# Single-residue edits to a minibinder against a putative quinol monooxygenase

The target is a putative quinol monooxygenase from Actinoplanes.

Target sequence: MTSTTDATGQILLILTYTLGEQDRETFERIAGAHAAAADTYPGCIRFDLGRDVLHPGRYQLVEQWQNTADLEAHGESEAFHRTMAALKQCPTLQVKRDRYEIA

Starting minibinder sequence: SKIARLAKELADYASLYLLYYQPEEAEAKALREIDKLGEEILKEGEGITKEELKEIKRRAKELLEEEMERLINPEELEKAKKRKRARR

Predicted structure:
Amino acid sequence: MTSTTDATGQILLILTYTLGEQDRETFERIAGAHAAAADTYPGCIRFDLGRDVLHPGRYQLVEQWQNTADLEAHGESEAFHRTMAALKQCPTLQVKRDRYEIA
Amino acid sequence: SKIARLAKELADYASLYLLYYQPEEAEAKALREIDKLGEEILKEGEGITKEELKEIKRRAKELLEEEMERLINPEELEKAKKRKRARR
């Protein structure tokens, strides 16, 4: 697999989701399905969804992408938009994002 | 109403950026998307006037602001405001 001639650093995203009790099962179903399909997302190196065992209703999603272009293309994809639209079923959802460049 | 429905649809679609991008980038992308999709609605002949489109966009932007306050972690939103002040 070849990259462009102008290689860029990989991108690491850590998203922290917080949900009220009534939305947790729905969130896990939707976000879990999104993560389970991650091998179909071009440029996706890692896409791990975890439940915080010490804080009910808190979840971390760790995403790692080959480059900014692949990350942005995913954010424009129909699969991503369908997932985000479905997450609107969770009115208590809050999100925090941390973004890093690695490699 | 048609105006309310379309405004909600635009806002719902545009606000999806809030789940993924840094707040100020997400807001900029969302506002651009509202304008872009709004013009596509007018061109595709949904039977709206330019004046109705102006109202649809205005309402969509209000809904987007409400969603930012609801969805974005308060600490993250405050950090974004500090970054805006520091850039001048």
């Amino acid at each position: 697999m070849t990259s462009t001639t102008d290689a860029t650093g990989q991108i690491l995203l850590i998203l922290t989701y917080t949900l009220g009790e009534q939305d947790r099962e729905t969130f896990e179903r939707i976000a879990g399905a999104h993560a389970a399909a991650a091998d179909t997302y071009p440029g996706c190196i890692r896409f791990d969804l975890g439940r915080d065992v010490l804080h009910p209703g808190r979840y971390q999603l760790v995403e790692q992408w080959q480059n900014t272009a692949d990350l942005e293309a995913h954010g424009e994809s129909e699969a991503f938009h369908r997932t985000m639209a479905a997450l609107k079923q969770c009115p208590t959802l809050q999100v925090k994002r941390d973004r890093y460049e690695i490699a | 109403s048609k105006i309310a429905r379309l405004a909600k649809e635009l806002a719902d679609y545009a606000s999806l950026y809030l789940l993924y991008y840094q707040p100020e980038e997400a807001e900029a992308k969302a506002l651009r998307e509202i304008d872009k999709l709004g013009e596509e609605i007018l061109k595709e002949g949904e039977g709206i006037t330019k004046e109705e489109l102006k109202e649809i966009k205005r309402r969509a932007k209000e809904l987007l602001e409400e969603e930012m306050e609801r969805l974005i972690n308060p600490e993250e939103l405050e950090k974004a405001k500090k970054r805006k002040r520091a850039r001048r």

All structures here are computed models, and each edit's effect on binding is inferred from the modelled complex and its interface score, not measured.

## Trial 1: leucine 71 to tyrosine

The first edit changes leucine 71, on the binder's third helix, to tyrosine. The starting complex is not predicted reliably, so the contacts of the original leucine cannot be read.

Tyrosine ranks about level with leucine, and the starting design remains the best design so far. In the new model, Tyr71 lies against the target's Leu93, and its backbone hydrogen-bonds with the backbone of the target's Val95. A backbone pairing does not depend directly on the side chain, which may be part of why this exchange matters little.

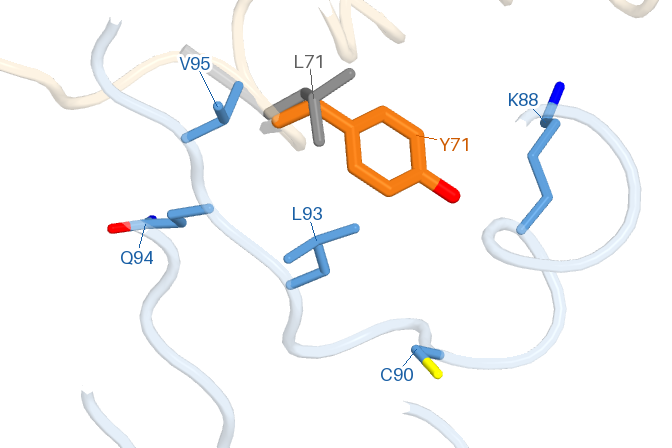
Close-up of leucine 71 to tyrosine, with the old side chain in gray, the new one in orange and target residues Lys88, Cys90, Leu93, Gln94 and Val95 in blue. These views use one predicted model apiece and draw its polar contacts as dashes; only those that persist from model to model count as bonds in the text.

## Trial 2: tyrosine 13 to arginine

This edit replaces tyrosine 13, on the binder's first helix, with arginine. It is made on the starting design, so what Tyr13 touched is again unknown.

The arginine variant is superior by the score and becomes the best design so far. Yet Arg13 holds no lasting contact with the target in this model. The contacts therefore do not explain the gain.

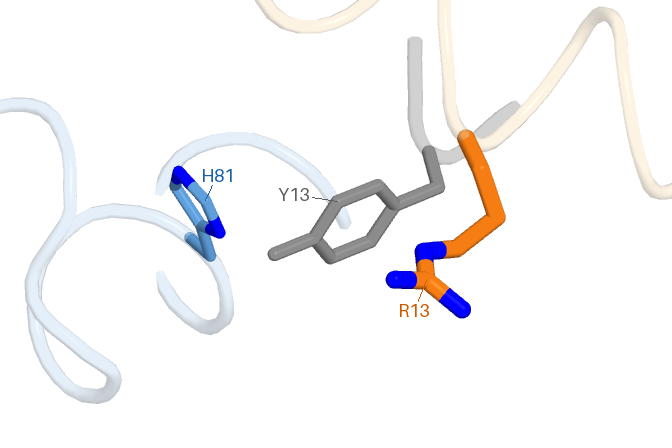
Close-up of tyrosine 13 to arginine, with target residue His81.

## Trial 3: tyrosine 20 to histidine

Here tyrosine 20, on the first helix, becomes histidine. In the best design so far, Tyr20 packs against the target's Leu13, Glu63, Leu71 and Phe80 and hydrogen-bonds to Glu63. Its backbone also hydrogen-bonds to the target's Arg97.

The calculation separates the two hardly at all, and tyrosine stays. His20 keeps the hydrogen bond to Glu63 and packs on Leu15, Glu63 and Phe80, but it loses Leu13, Leu71 and the backbone bond to Arg97. Histidine is still aromatic and polar, which probably lets it stand in for tyrosine.

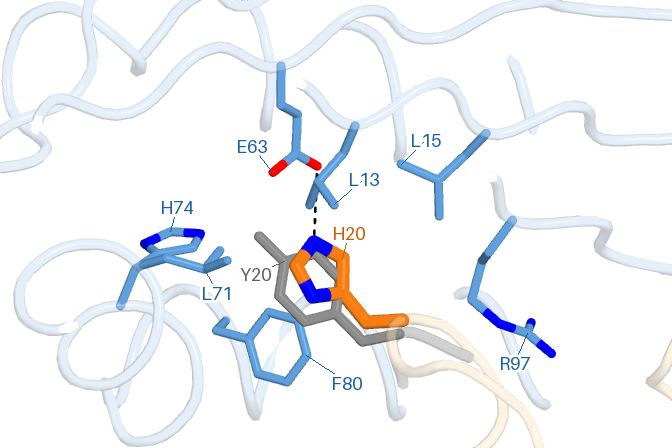
Close-up of tyrosine 20 to histidine, with target residues Leu13, Leu15, Glu63, Leu71, His74, Phe80 and Arg97.

## Trial 4: arginine 70 to lysine

Arginine 70, on the third helix, is changed to lysine. The arginine side chain hydrogen-bonds to the backbone of the target's Lys88 and Pro91, although it also sits near the like charge of Lys88.

Lysine ranks lower, and arginine is kept. The variant's complex is not predicted with confidence, so no contacts can be assigned to Lys70. Both residues are positively charged, so charge alone does not seem to be what counts. Arginine's larger polar group can form more hydrogen bonds, and that is a likely reason for the difference.

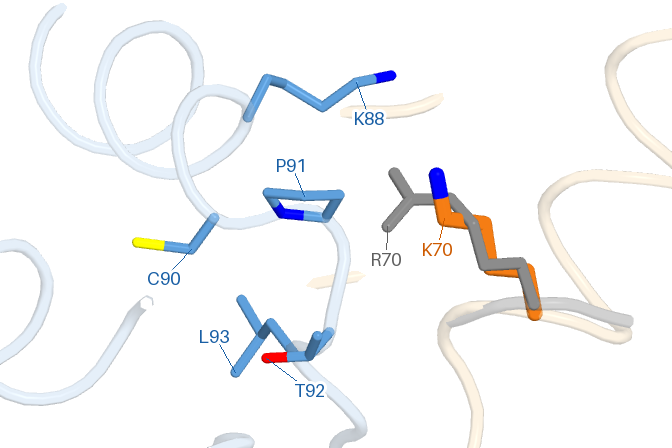
Close-up of arginine 70 to lysine, with target residues Lys88, Cys90, Pro91, Thr92 and Leu93.

## Trial 5: tyrosine 20 to leucine

Position 20 is edited again, this time from tyrosine to leucine. The tyrosine being replaced still packs on the target's Leu13, Glu63, Leu71 and Phe80, with a side-chain hydrogen bond to Glu63 and a backbone one to Arg97.

The edit is computed to be unfavorable, and Tyr20 remains in the best design so far. The model gives no dependable placement for the leucine variant. Leucine is hydrophobic, as much of this surface is, but it has no polar group to offer Glu63 and no aromatic ring. Either lack could contribute to the loss.

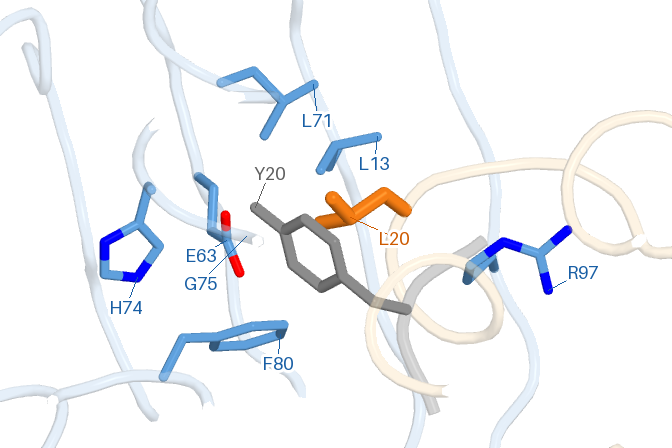
Close-up of tyrosine 20 to leucine, with target residues Leu13, Glu63, Leu71, His74, Gly75, Phe80 and Arg97.

## Trial 6: arginine 70 to asparagine

This edit turns arginine 70 into asparagine. As before, the arginine reaches the backbone of the target's Lys88 and Pro91 through hydrogen bonds, close to the positive charge of Lys88.

Predicted affinity is lower with asparagine, so the best design so far is unchanged. Where Asn70 would sit is uncertain, because the complex is not confidently modelled. Asparagine is polar and would remove the like charge near Lys88, but it is much shorter than arginine. It may simply fail to reach the same backbone groups.

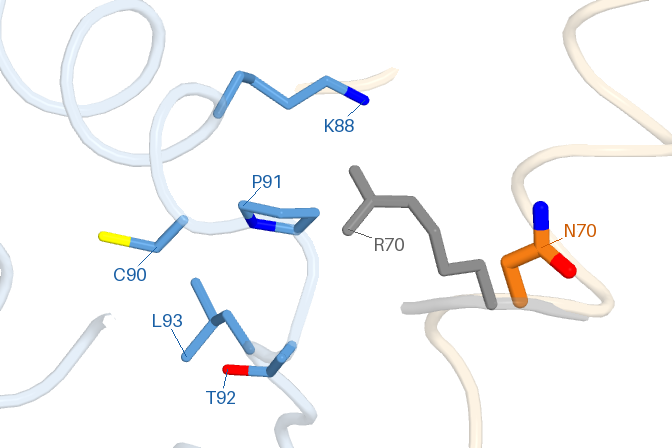
Close-up of arginine 70 to asparagine, with target residues Lys88, Cys90, Pro91, Thr92 and Leu93.

## Trial 7: arginine 70 to valine

The same arginine is now exchanged for valine. At stake are the same side-chain hydrogen bonds to the backbone of the target's Lys88 and Pro91.

Valine is disfavored by the calculation, and Arg70 stays. Once more the variant lacks a trustworthy modelled pose. Valine's side chain is short and nonpolar and cannot form these hydrogen bonds, which plausibly accounts for the lower rank.

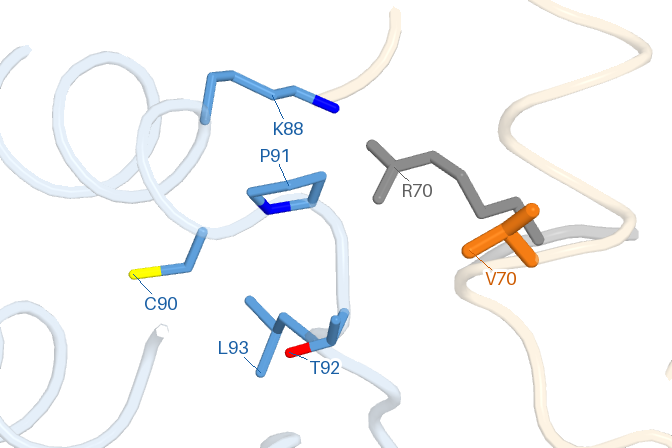
Close-up of arginine 70 to valine, with target residues Lys88, Cys90, Pro91, Thr92 and Leu93.

## Trial 8: glutamate 76 to arginine

The edit moves to the fourth helix, where glutamate 76 becomes arginine. In the best design so far, Glu76 packs against the target's Lys96.

The variant is far inferior by the score and is not carried forward. Its own complex is not predicted reliably, so the contacts of Arg76 are unknown. The likely problem is charge: an acid beside a lysine is replaced by a second positive group, which should be repelled.

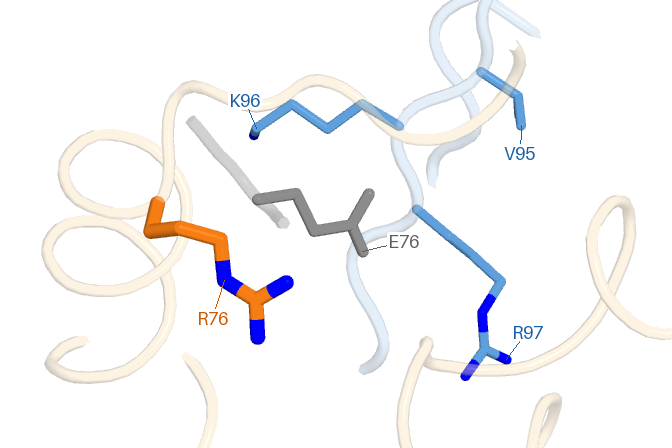
Close-up of glutamate 76 to arginine, the variant laid onto the earlier design's pose, with target residues Val95, Lys96 and Arg97.

## Trial 9: tyrosine 20 to tryptophan

Tyrosine 20 is changed to tryptophan. The tyrosine's contacts are those already described: packing on the target's Leu13, Glu63, Leu71 and Phe80, and hydrogen bonds to Glu63 and, from its backbone, to Arg97.

Tryptophan ranks far higher and becomes part of the best design so far. Trp20 keeps the hydrogen bond to Glu63 and packs on Leu13, Leu15, Leu71, His74, Gly75 and Phe80, though its backbone bond to Arg97 is gone. Elsewhere, the binder's Asn73 gains packing and a hydrogen bond with the target's Gln94. The larger aromatic surface, combined with a polar group, probably suits this largely hydrophobic patch.

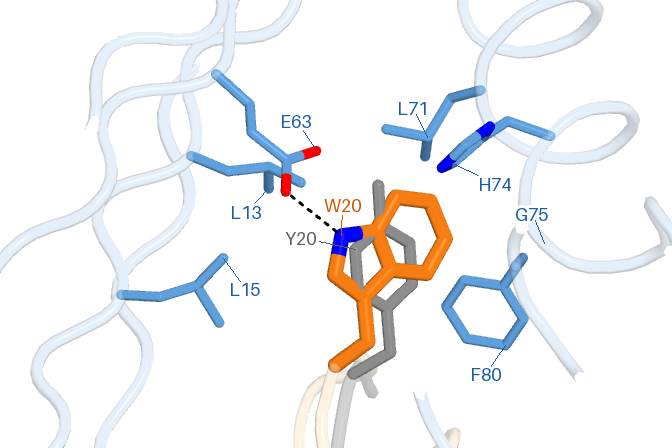
Close-up of tyrosine 20 to tryptophan, with target residues Leu13, Leu15, Glu63, Leu71, His74, Gly75 and Phe80.

## Trial 10: tryptophan 20 to phenylalanine

The new tryptophan 20 is now replaced by phenylalanine. Trp20 packs on the target's Leu13, Leu15, Leu71, His74, Gly75 and Phe80 and hydrogen-bonds to Glu63.

Predicted affinity is much lower, and tryptophan is retained. No confident arrangement emerges for the phenylalanine variant. Phenylalanine is aromatic, but it is smaller than tryptophan and its side chain cannot hydrogen-bond to Glu63. The ring alone is apparently not enough.

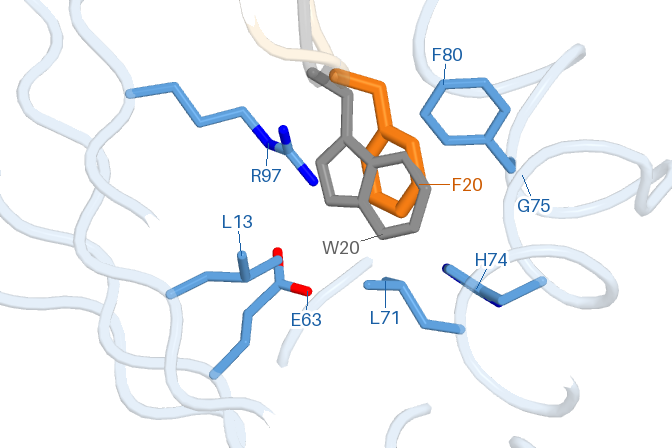
Close-up of tryptophan 20 to phenylalanine, with target residues Leu13, Glu63, Leu71, His74, Gly75, Phe80 and Arg97.

## Trial 11: glutamate 76 to glutamine

Glutamate 76 is edited to glutamine. In the current best design, Glu76 packs on the target's Lys96 and Arg97, forms a salt bridge with Arg97, and hydrogen-bonds to Arg97's backbone.

The score barely distinguishes the two, and glutamate stays. Gln76 retains the hydrogen bond to the backbone of Arg97 and the packing on Lys96, but not the salt bridge. The binder also loses Tyr21's backbone bond to Arg97 and Asn73's contacts with Gln94. Glutamine is neutral, so it should avoid repelling the target's basic residues, which may explain why it is tolerated.

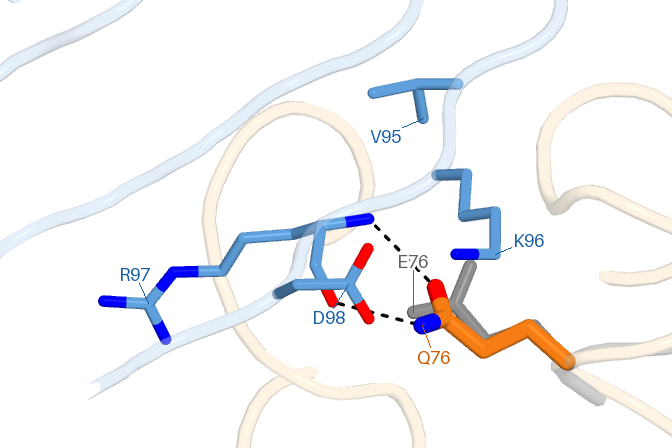
Close-up of glutamate 76 to glutamine, with target residues Val95, Lys96, Arg97 and Asp98.

## Trial 12: tryptophan 20 to lysine

Lysine now takes the place of tryptophan 20, whose ring system covers the target's Leu13, Leu15, Leu71, His74, Gly75 and Phe80 while hydrogen-bonding to Glu63.

The calculation strongly disfavors lysine, and Trp20 is kept. Lys20 forms a salt bridge with Glu63 and packs on Phe80, but the rest of the tryptophan's packing disappears. Farther away, the binder's Leu71 gains packing on Val95, while Leu19 loses Lys88 and Asn73 loses Gln94. Pairing charges with Glu63 seems a poor substitute for broad aromatic packing.

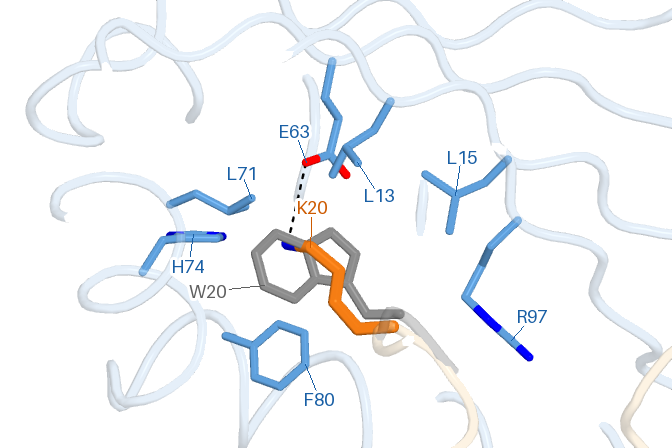
Close-up of tryptophan 20 to lysine, with target residues Leu13, Leu15, Glu63, Leu71, His74, Phe80 and Arg97.

## Trial 13: leucine 16 to glutamate

On the first helix, leucine 16 becomes glutamate. Leu16 packs on the target's Met84, Ala85 and Lys88.

This edit is computed to be favorable, and the glutamate variant becomes the best design so far. Glu16 still packs on all three residues and adds packing and a hydrogen bond with His81. The binder's Tyr17 gains contacts with Glu76 and His81, and Leu19 gains Leu93, while Asp12 loses its salt bridge with Lys88. A likely reason is that an acid suits a surface offering both a histidine and a lysine.

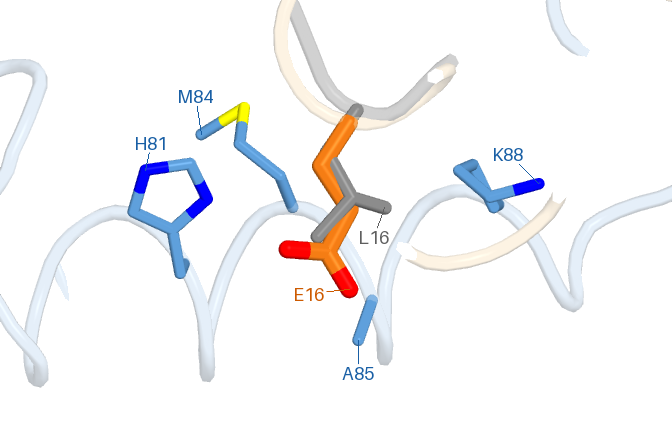
Close-up of leucine 16 to glutamate, with target residues His81, Met84, Ala85 and Lys88.

## Trial 14: glutamate 25 to methionine

Glutamate 25, on the second helix, is changed to methionine. Its only notable relation to the target is an unfavorable one: it lies near the like charge of Glu72.

Methionine ranks about the same, and glutamate remains. The edit removes the like charge, but Met25 makes no stable contact of its own. Relief of that repulsion appears to be worth little here.

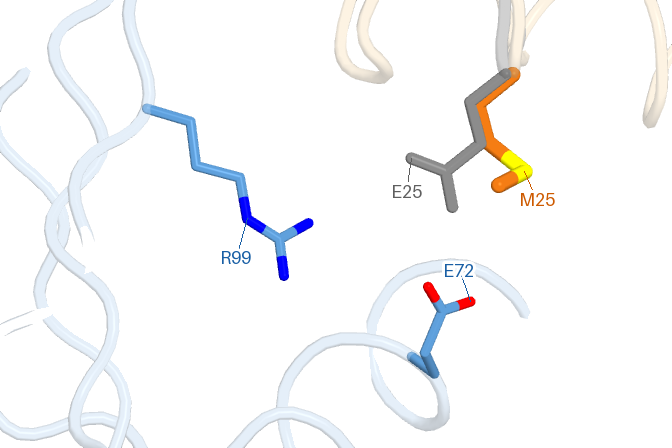
Close-up of glutamate 25 to methionine, with target residues Glu72 and Arg99.

## Trial 15: isoleucine 48 to valine

In a binder loop, isoleucine 48 is shortened to valine. Ile48 has no consistent contact with the target.

The score is essentially unchanged, and isoleucine stays. Val48 does not touch the target either. A small change between two hydrophobic residues away from the interface would be expected to matter little.

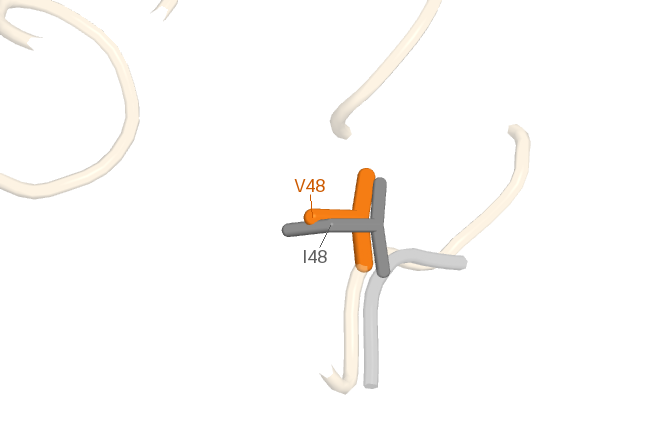
Close-up of isoleucine 48 to valine, with no target residue near enough to be drawn.

## Trial 16: glutamate 62 to lysine

Glutamate 62, on the third helix, is reversed in charge to lysine. Like Ile48, it makes no stable contact with the target.

Predicted affinity is about the same, so the best design so far stands. Lys62 also remains clear of the target. Elsewhere, the binder's Pro74 gains packing on Gln94 and Trp20 loses packing on Trp65. With no direct contact at stake, even a reversal of charge seems to count for little.

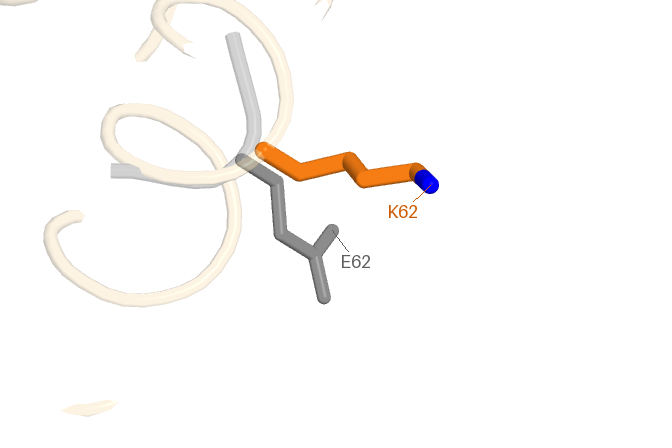
Close-up of glutamate 62 to lysine, with no target residue near enough to be drawn.

## Trial 17: tyrosine 21 to glutamate

Tyrosine 21, in the loop after the first helix, is changed to glutamate. Tyr21 packs on the target's Gly75, and its backbone hydrogen-bonds to Arg97.

Glutamate ranks far lower, and tyrosine is kept. The variant has no reliable predicted pose, so the fate of both contacts is unclear. Losing the aromatic ring while adding a charge is the probable cause.

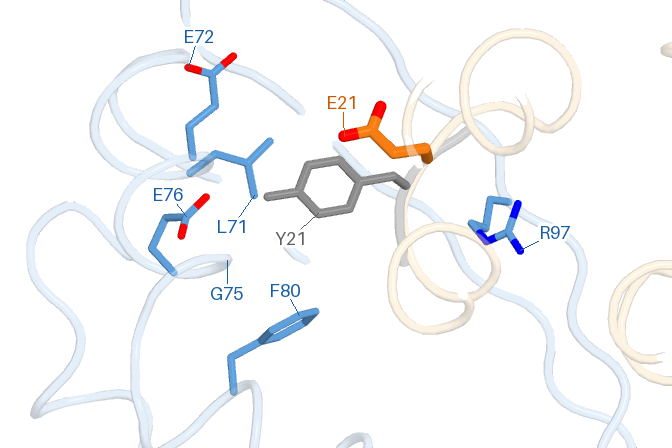
Close-up of tyrosine 21 to glutamate, with target residues Leu71, Glu72, Gly75, Glu76, Phe80 and Arg97.

## The overall best design

The overall best is the design reached in trial 13. It combines tyrosine 13 to arginine, tyrosine 20 to tryptophan and leucine 16 to glutamate, ranks far higher than the starting design, and has a confidently predicted interface.

Final minibinder sequence: SKIARLAKELADRASEYLLWYQPEEAEAKALREIDKLGEEILKEGEGITKEELKEIKRRAKELLEEEMERLINPEELEKAKKRKRARR

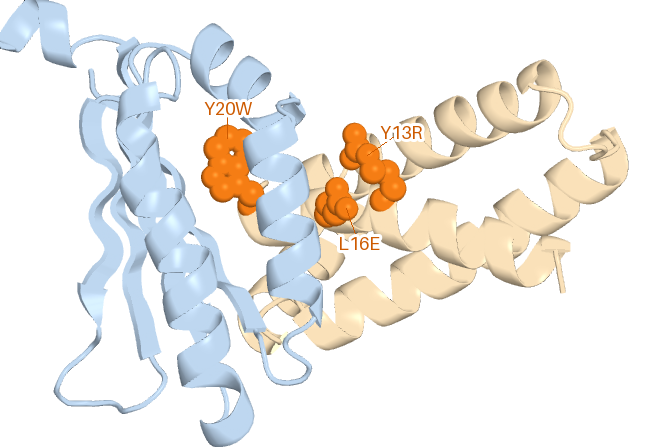
The whole final complex, with the target in pale blue, the binder in pale orange and the side chains that differ from the start as orange spheres.

## What this target wants from a binder

The predictions favor a large aromatic residue with a polar group at binder position 20, facing the target's Leu13, Leu15, Leu71 and Phe80 beside Glu63. Tryptophan is the strongest choice tried. Histidine roughly matches tyrosine, while leucine, phenylalanine and lysine all fall short of the residues they replace.

At position 70, they favor arginine, whose side chain hydrogen-bonds to the target's backbone around Lys88 and Pro91. Lysine, asparagine and valine are all predicted to be worse.

Position 76 faces the basic pair Lys96 and Arg97. Glutamate or neutral glutamine is predicted to serve there, and a positive charge is best avoided. At position 16, glutamate is favored over leucine near His81 and Lys88. Position 21 favors tyrosine over glutamate, the only alternative tried.

Arginine at position 13 is also favored over tyrosine, for reasons less clear. It contacts His81 in the final model, but did not do so steadily when first introduced. Positions 25, 48 and 62 appear permissive to the single changes tried, so the predictions favor spending design effort on the contacting positions first.